The target is a bacterial HicA family toxin from a type II toxin-antitoxin system.

Target sequence: MTRLPSPTGEEIIKALSKIGFQPVSQRGSHVKLRHVDGRTTIVPIHKGESIGKGLTAKILRDVDISKEEFLLLLSQ

Starting antibody Fv, numbered sequentially along each chain: VH: QVQLVQSGAEVAKPGTSVKLSCKASGYTFTDYAIQWVKQRPGQGLEWIGTIDPKSGKAGYAQKFQGKATLTADKSSKTVYMHLSSLASEDSAVYYCARGEGPGYIPILYWGQGTSVTVSS VL: DIVMTQSHLSMSTSLGDPVSITCKASQDIFKFLAWYQQKPGQSPRRLIYSADTRDIGVPDRFTGSGAGTDFTFTISSVQAEDLAVYYCQQYFFFPNTFGGGTKLEIK

In silico complex, binder last:
Amino acid sequence: MTRLPSPTGEEIIKALSKIGFQPVSQRGSHVKLRHVDGRTTIVPIHKGESIGKGLTAKILRDVDISKEEFLLLLSQ
Amino acid sequence: QVQLVQSGAEVAKPGTSVKLSCKASGYTFTDYAIQWVKQRPGQGLEWIGTIDPKSGKAGYAQKFQGKATLTADKSSKTVYMHLSSLASEDSAVYYCARGEGPGYIPILYWGQGTSVTVSS
Amino acid sequence: DIVMTQSHLSMSTSLGDPVSITCKASQDIFKFLAWYQQKPGQSPRRLIYSADTRDIGVPDRFTGSGAGTDFTFTISSVQAEDLAVYYCQQYFFFPNTFGGGTKLEIK
Repeated sequence: MTRLPSPTGEEIIKALSKIGFQPVSQRGSHVKLRHVDGRTTIVPIHKGESIGKGLTAKILRDVDISKEEFLLLLSQ
Repeated sequence: QVQLVQSGAEVAKPGTSVKLSCKASGYTFTDYAIQWVKQRPGQGLEWIGTIDPKSGKAGYAQKFQGKATLTADKSSKTVYMHLSSLASEDSAVYYCARGEGPGYIPILYWGQGTSVTVSS
Repeated sequence: DIVMTQSHLSMSTSLGDPVSITCKASQDIFKFLAWYQQKPGQSPRRLIYSADTRDIGVPDRFTGSGAGTDFTFTISSVQAEDLAVYYCQQYFFFPNTFGGGTKLEIK
């Protein structure tokens, strides 16, 4: 199994936008994403900084997609 | 080829409603959201909302909450926009549109537009 | 909602001259900005997305630049067929919002 990469917050937002998540608000470095079906997550954006593996895994659980799906979205 | 074919022009009286359609072809209908855009005569573009045909769920700009209702029919590959309580400011061309993915990604494919005229 | 401001409602230019159209966002939208061309009587056409990426089939004379809040759309050598209204659109924050448009007129 390929381990999760360490994407930036911007890369996560761009990847999740491909499946319908979009920022709806931002407080400081934290951007709230929402899908029209009601799913939400929070993604921190720190310029040039990667998101840790634990937080990345939480985000994927929030949006209900697999690591494999996420890797595909990142590569697109 | 991706195509979005919209219903014909509408003339309606104030206080009534209209239902516009947008038939999609050339792609997997449930994989892409459909967005709607309003353009009043001689004026700019206004984003109305988006619908996810897979779930049937829609999101709207605040200005259009309560005015527009989006629905999707998977069997006919058609999205509908219902405009309620028509007033003169609702006279416009309405476009359906699609981006390059299941989400809100910026519009690439546009329908031909449907003219709605609200006459007293 | 994010306000997108195109400061010029119209601009006049001569054939062959360069022209630049500006667009300013009320908040940081990074590079989530698209440019559309709408010719008289037609549906809009996307020319540029991600602030600076040209769509396939869009002539090289059309370019985009910028990030954050300040964006520019440039036509390096204006052609007769470039007579249109040009709109910017942000697609970072829901709801997506358009600029008011800039009409390009050719002297």

All structures and binding outcomes here are computational predictions, and none has been measured.

## Step 1: heavy G101S

The predicted effect of heavy G101S on binding, judged against the starting design, is neutral. Glycine and serine at this CDR-H3 position both only graze target K18. Nearby, heavy P102 trades its packing against target K18 and I19 for a backbone hydrogen bond with I19, and heavy G103 gains one with K18. These changes may offset each other. The starting design remains the parent, on which the next edit is made.

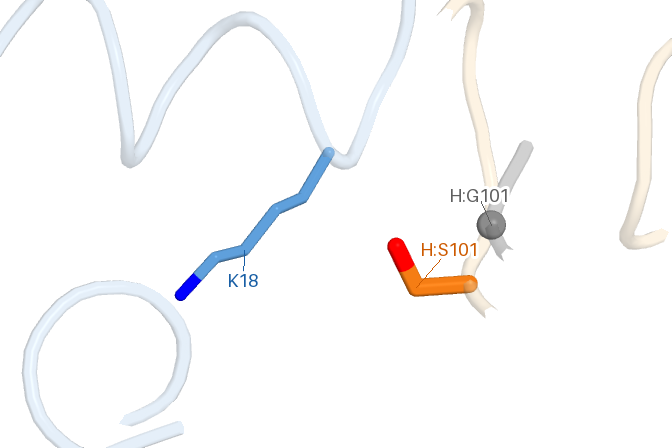
Heavy G101S beside target K18, with the old side chain in gray, the new one in orange and target residues in blue. Here and below, any dashes link polar atoms that lie close in one sampled model; the text goes by what most predictions agree on, which may be fewer bonds.

## Step 2: light F93E

Light F93E, compared with the parent, is predicted to reduce affinity sharply. The CDR-L3 phenylalanine lies against target P23, S25 and Q26, whereas the glutamate variant cannot be placed reliably on the target. A charged side chain is probably a poor substitute for a broad ring on this uncharged stretch of strand. The edit is dropped.

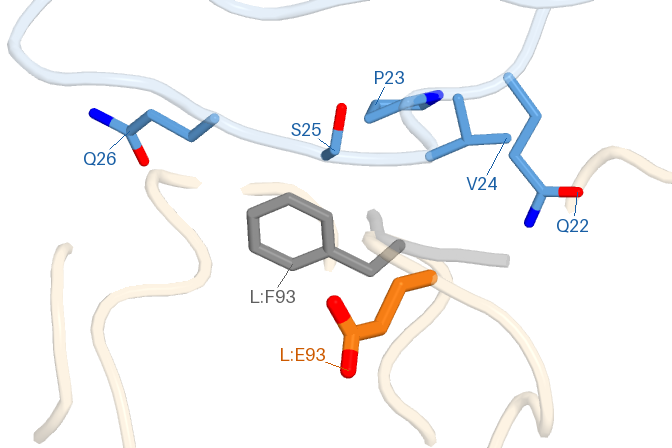
Light F93E with target residues Q22 to Q26.

## Step 3: heavy A33L

Heavy A33L strengthens predicted binding. The CDR-H1 alanine has no steady contact, while leucine just reaches target G20, H35 and V36. Heavy T50 and D52 now rest against V36 in place of heavy K57, although D52 also comes near the like charge of target D37, and heavy P102 loosens from target K18. The leucine may fill a gap and help seat CDR-H2 around the valine. This variant becomes the parent.

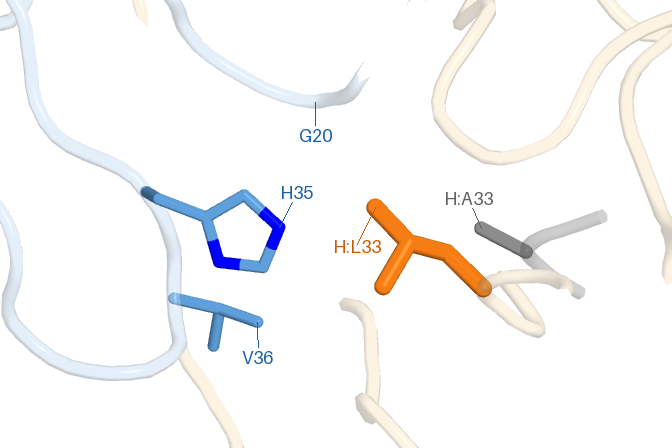
Heavy A33L with target G20, H35 and V36.

## Step 4: light N96R

With light N96R, predicted binding deteriorates badly. The CDR-L3 asparagine forms a hydrogen bond with target Q22, and the arginine variant has no dependable binding orientation. Arginine can also donate hydrogen bonds, but it is probably too long for a site that suits a short amide. The parent is unchanged.

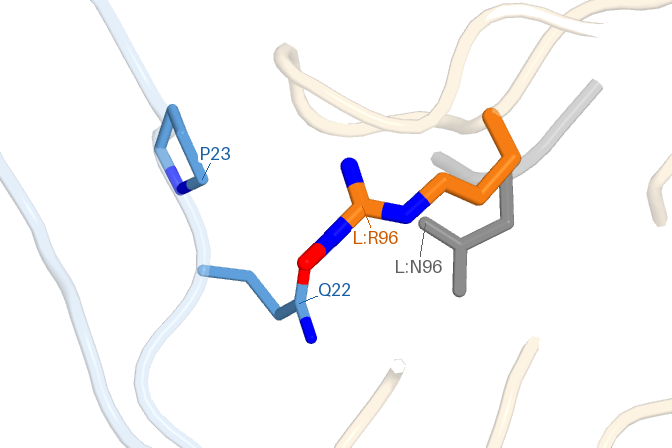
Light N96R with target Q22 and P23.

## Step 5: heavy T50Y

If heavy T50Y is made, the binder is expected to bind much worse. The CDR-H2 threonine sits against target V36, and with tyrosine the predicted complex is too uncertain to assign contacts. A large ring plausibly crowds the space that a small branched side chain shares with the valine. Threonine stays.

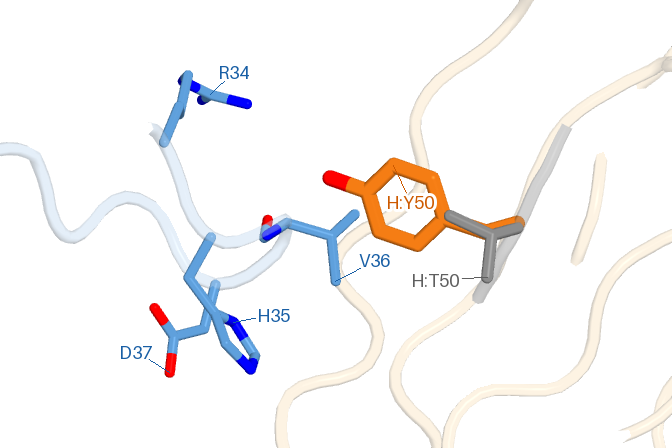
Heavy T50Y, laid onto the parent's pose, with target R34, H35, V36 and D37.

## Step 6: light F94Y

The computed effect of light F94Y is a reduction in binding. Both CDR-L3 rings press against target Q22 and keep a backbone hydrogen bond with target P23, and tyrosine also reaches target V24. The contacts do not explain the loss, though the added hydroxyl may be partly buried without a partner. The edit is not kept.

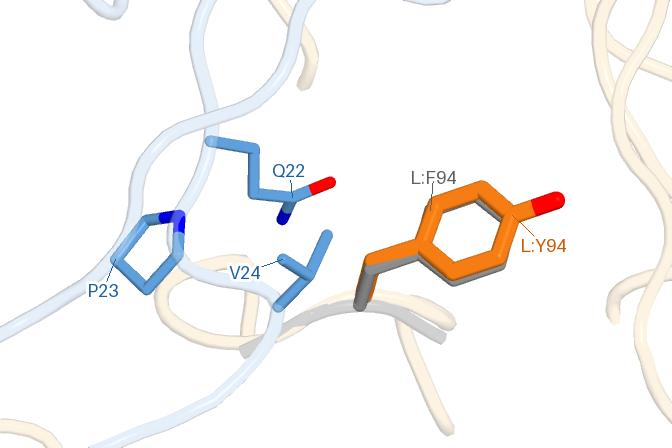
Light F94Y with target Q22, P23 and V24.

## Step 7: light F30Y

Light F30Y is predicted to preserve the parent's affinity. In CDR-L1, either ring lies against target E10 and I45. The hydroxyl adds no new interaction and appears to be tolerated here. With no clear gain, the parent keeps phenylalanine.

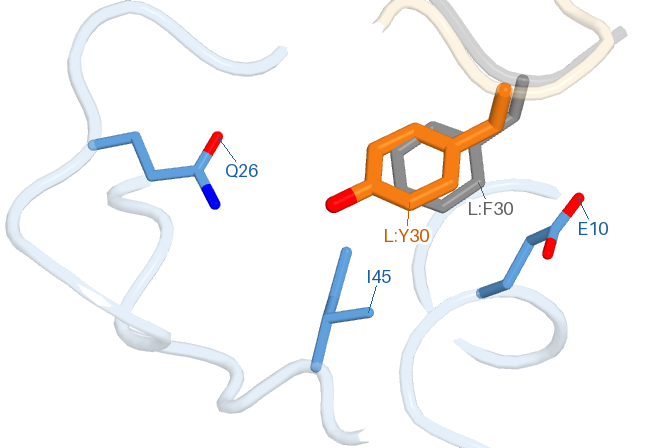
Light F30Y with target E10, Q26 and I45.

## Step 8: heavy Y104Q

Heavy Y104Q leaves modelled binding essentially unchanged. In the current parent this CDR-H3 tyrosine rests against target K18, and glutamine does the same. The contact therefore seems not to require an aromatic ring. The parent stands.

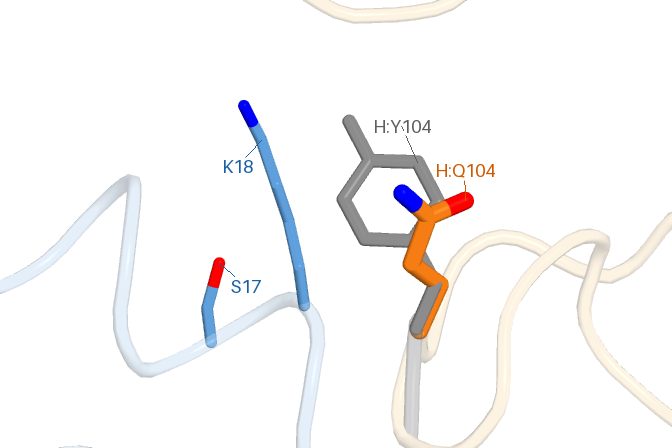
Heavy Y104Q with target S17 and K18.

## Step 9: light N96F

Predicted binding falls steeply with light N96F. Phenylalanine touches target Q22 but cannot make the asparagine's hydrogen bond to it, and the backbone of light Y91 loses its own bond to Q22. New packing between heavy I105 and Q22 does not compensate. Together with the arginine result, this suggests that light position 96 needs a side chain that is both compact and polar. Asparagine is retained.

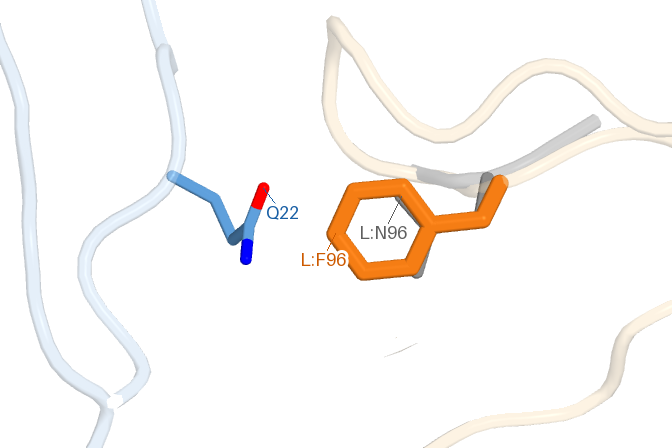
Light N96F beside target Q22.

## Step 10: heavy P102S

With heavy P102S, the binder is expected to bind worse than the parent. The CDR-H3 proline only brushes target K18, whereas serine bonds to the K18 backbone through both its main chain and its hydroxyl. Heavy Y104 also gains contact with target G20, F21 and Q22. However, heavy T50 leaves target V36, and heavy K57 loses a hydrogen bond to the backbone of target D37. Local gains seem to come at the expense of the CDR-H2 contacts, and the edit is dropped.

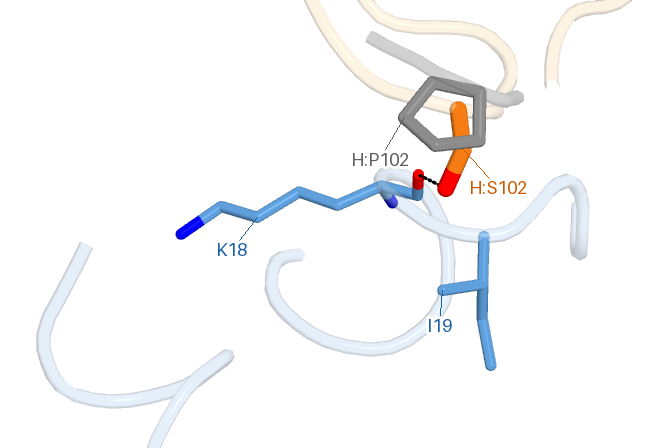
Heavy P102S with target K18 and I19.

## Step 11: heavy P102L

The predicted effect of heavy P102L is a large reduction in binding. Leucine settles against target I19, a reasonable hydrophobic pairing, in place of the proline's faint contact with target K18. Yet heavy T50 again parts from target V36, and heavy K57 again loses its bond to target D37. The same losses with a polar and a nonpolar replacement suggest that proline matters for the shape of the loop. The parent is kept.

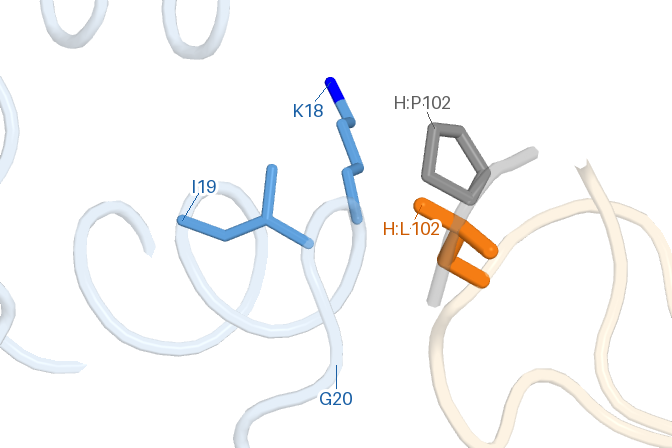
Heavy P102L with target K18, I19 and G20.

## Step 12: heavy D52T

Heavy D52T is predicted to reduce affinity greatly. The CDR-H2 aspartate contacts target H35 and V36 while lying near the negative charge of target D37. Threonine removes that charge pairing but keeps only the V36 contact, and heavy K57 replaces heavy T50 against the valine. The aspartate's fit beside H35, or its support of the loop, apparently outweighs any repulsion. Aspartate stays.

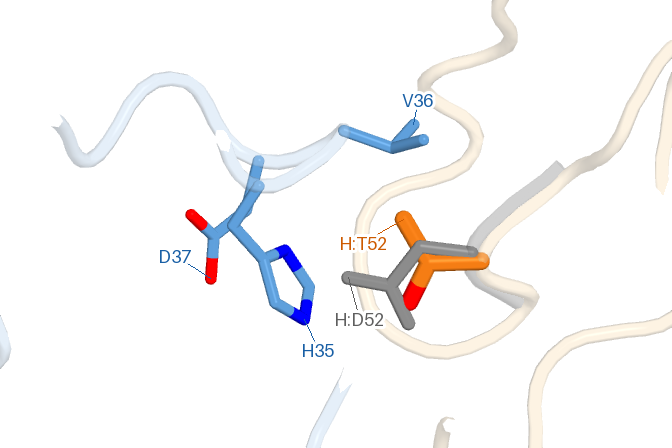
Heavy D52T with target H35, V36 and D37.

## Step 13: light F30L

Light F30L leaves predicted binding about the same. Leucine keeps the phenylalanine's contact with target E10 but no longer reaches target I45. Since tyrosine is also tolerated, neither the exact side chain nor the I45 contact appears critical. The parent is unchanged.

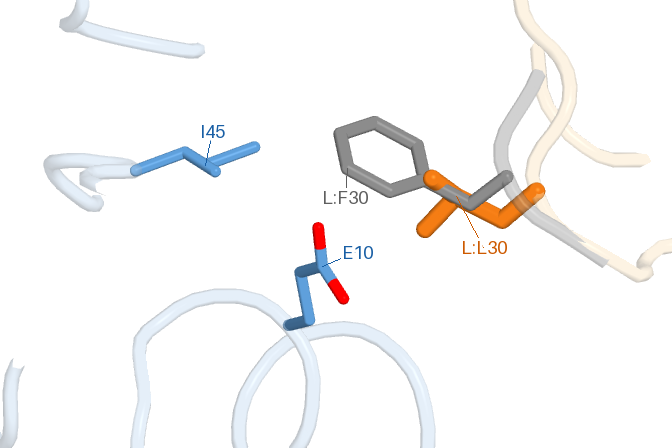
Light F30L with target E10 and I45.

## Step 14: heavy P102Y

Modelled binding deteriorates sharply with heavy P102Y. Like proline, tyrosine only skims target K18, and it adds equally faint contacts with target I19 and Q76. Heavy Y104 gains target G20 and heavy I105 gains target S17, but heavy T50 once more loses target V36. Serine, leucine and tyrosine all share that loss, which supports a role for proline in positioning the heavy chain. The edit is discarded.

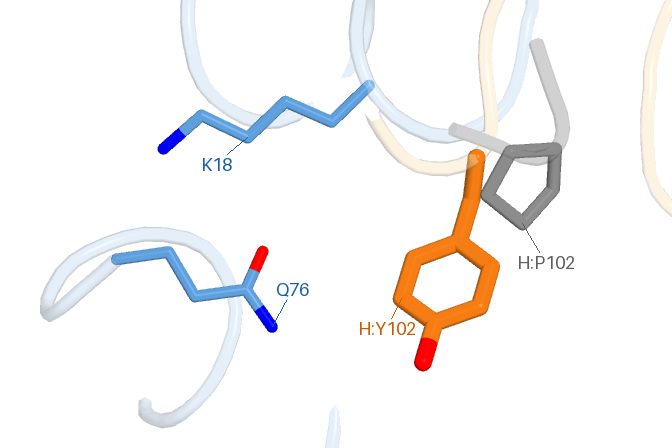
Heavy P102Y with target K18 and Q76.

## Step 15: heavy G103L

If heavy G103L is made, the binder is expected to bind far worse. The CDR-H3 glycine forms a backbone hydrogen bond with target K18, and the leucine variant yields no trustworthy arrangement of the complex. This close approach may leave little room for a side chain, or may need a backbone conformation that favors glycine. The parent keeps G103.

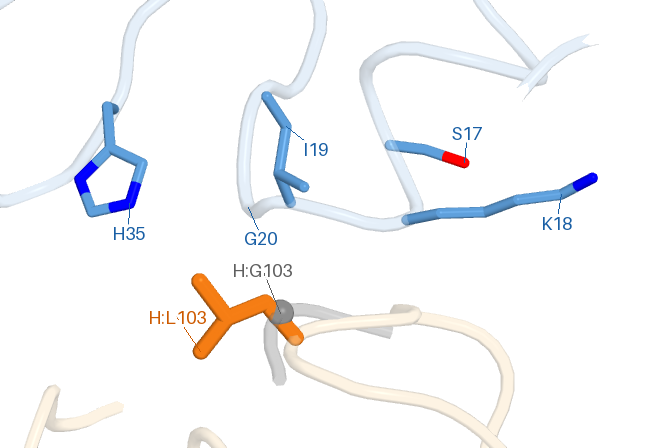
Heavy G103L with target S17, K18, I19, G20 and H35.

## Step 16: heavy I105Y

The predicted effect of heavy I105Y is an improvement in binding. The CDR-H3 isoleucine scarcely reaches target Q22, while tyrosine lies against both Q22 and target G20. Heavy D52 gives up its contact with target V36. The longer, flat side chain probably covers the glutamine and the exposed backbone at the glycine more fully. This variant, carrying heavy A33L/I105Y, becomes the parent.

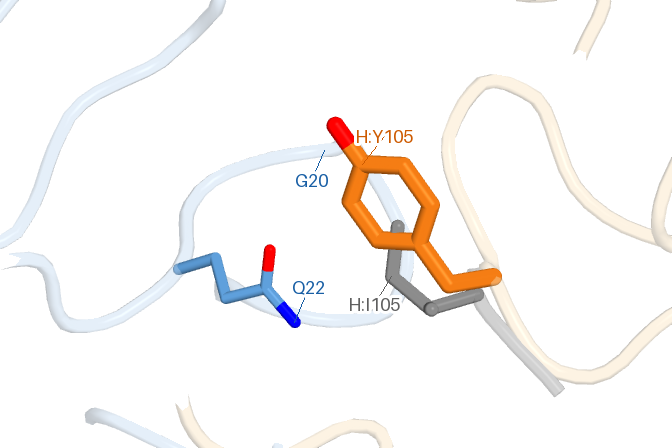
Heavy I105Y with target G20 and Q22.

## Step 17: heavy G103I

Heavy G103I, compared with the new parent, is predicted to reduce affinity severely. Isoleucine keeps the backbone hydrogen bond with target K18 and adds packing against target I19 and G20. Light F93 also gains a backbone bond to target Q22 and contact with target Q26, but heavy T50 loses target V36. As with leucine, bulk here may distort the loop or shift the binder, and the added contacts do not offset the cost. Glycine is retained.

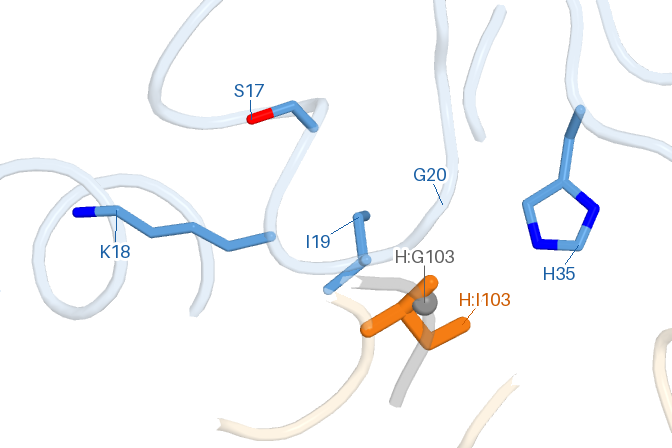
Heavy G103I with target S17, K18, I19, G20 and H35.

## Step 18: heavy G101S

Heavy G101S strengthens predicted binding relative to the current parent. Serine now rests against target K18, which glycine only grazes. Light F32 gains contact with target I13, while heavy Y105 loses target G20 but keeps Q22. The same edit is neutral in step 1, so its benefit appears to depend on heavy A33L, I105Y or both, perhaps because they bring the loop into a better position beside K18. The edit is kept.

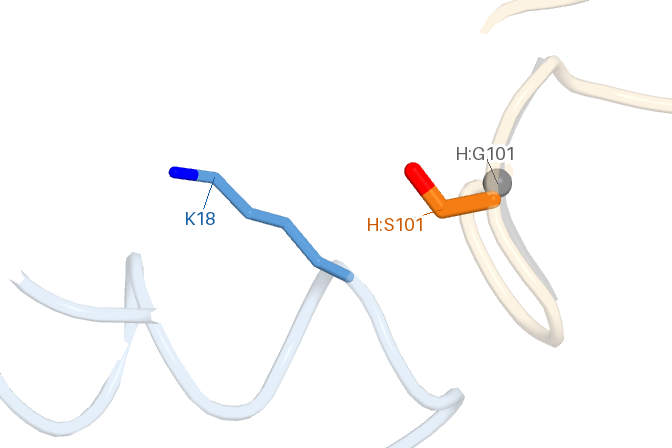
Heavy G101S beside target K18.

## The final design and what the target favors

The best design carries heavy A33L/G101S/I105Y with an unchanged light chain. It has a confidently modelled interface and is predicted to bind far better than the starting design.

Final sequence: VH: QVQLVQSGAEVAKPGTSVKLSCKASGYTFTDYLIQWVKQRPGQGLEWIGTIDPKSGKAGYAQKFQGKATLTADKSSKTVYMHLSSLASEDSAVYYCARGESPGYYPILYWGQGTSVTVSS VL: DIVMTQSHLSMSTSLGDPVSITCKASQDIFKFLAWYQQKPGQSPRRLIYSADTRDIGVPDRFTGSGAGTDFTFTISSVQAEDLAVYYCQQYFFFPNTFGGGTKLEIK

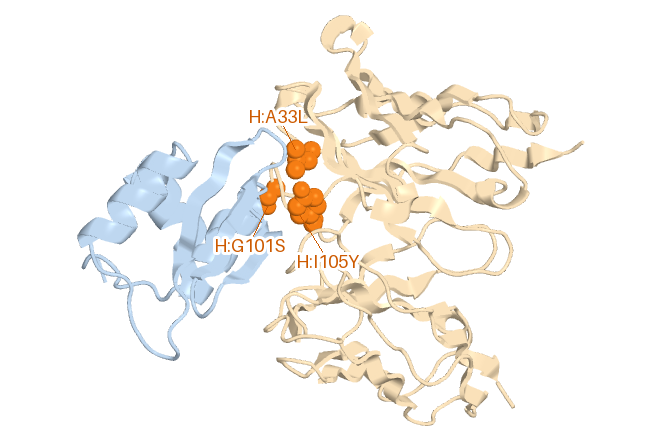
The whole final complex, with the target in pale blue, the binder in pale orange and the side chains that differ from the start as orange spheres.

The predictions favor an interface centered on target Q22 and P23. Q22 takes hydrogen bonds from light N96 and the backbone of light Y91, and is flanked by light F94 and heavy Y105. P23 meets light F92 and F93 and bonds to the backbone of F94. This region favors a short amide at light 96, phenylalanine at light 93 and 94, and tyrosine over isoleucine at heavy 105.

At target K18, the predictions favor a close approach by CDR-H3, with backbone hydrogen bonds from heavy G103 and Y104. Proline at heavy 102 and glycine at 103 are preferred over every replacement tried, and serine at 101 helps once the other kept edits are present. Around target H35, V36 and D37, the favored heavy residues are leucine at 33, a small threonine at 50 and aspartate at 52, with K57 bonding to the D37 backbone. Light 30 is more permissive, accepting tyrosine or leucine, and heavy 104 accepts glutamine.

The changes to avoid are a negative charge at light 93, an added hydroxyl at light 94, bulk at light 96 or heavy 50 and 103, and replacement of heavy P102 or D52. Extra contacts alone are a poor guide, since several variants that gain them while separating heavy T50 from target V36 are predicted to bind worse.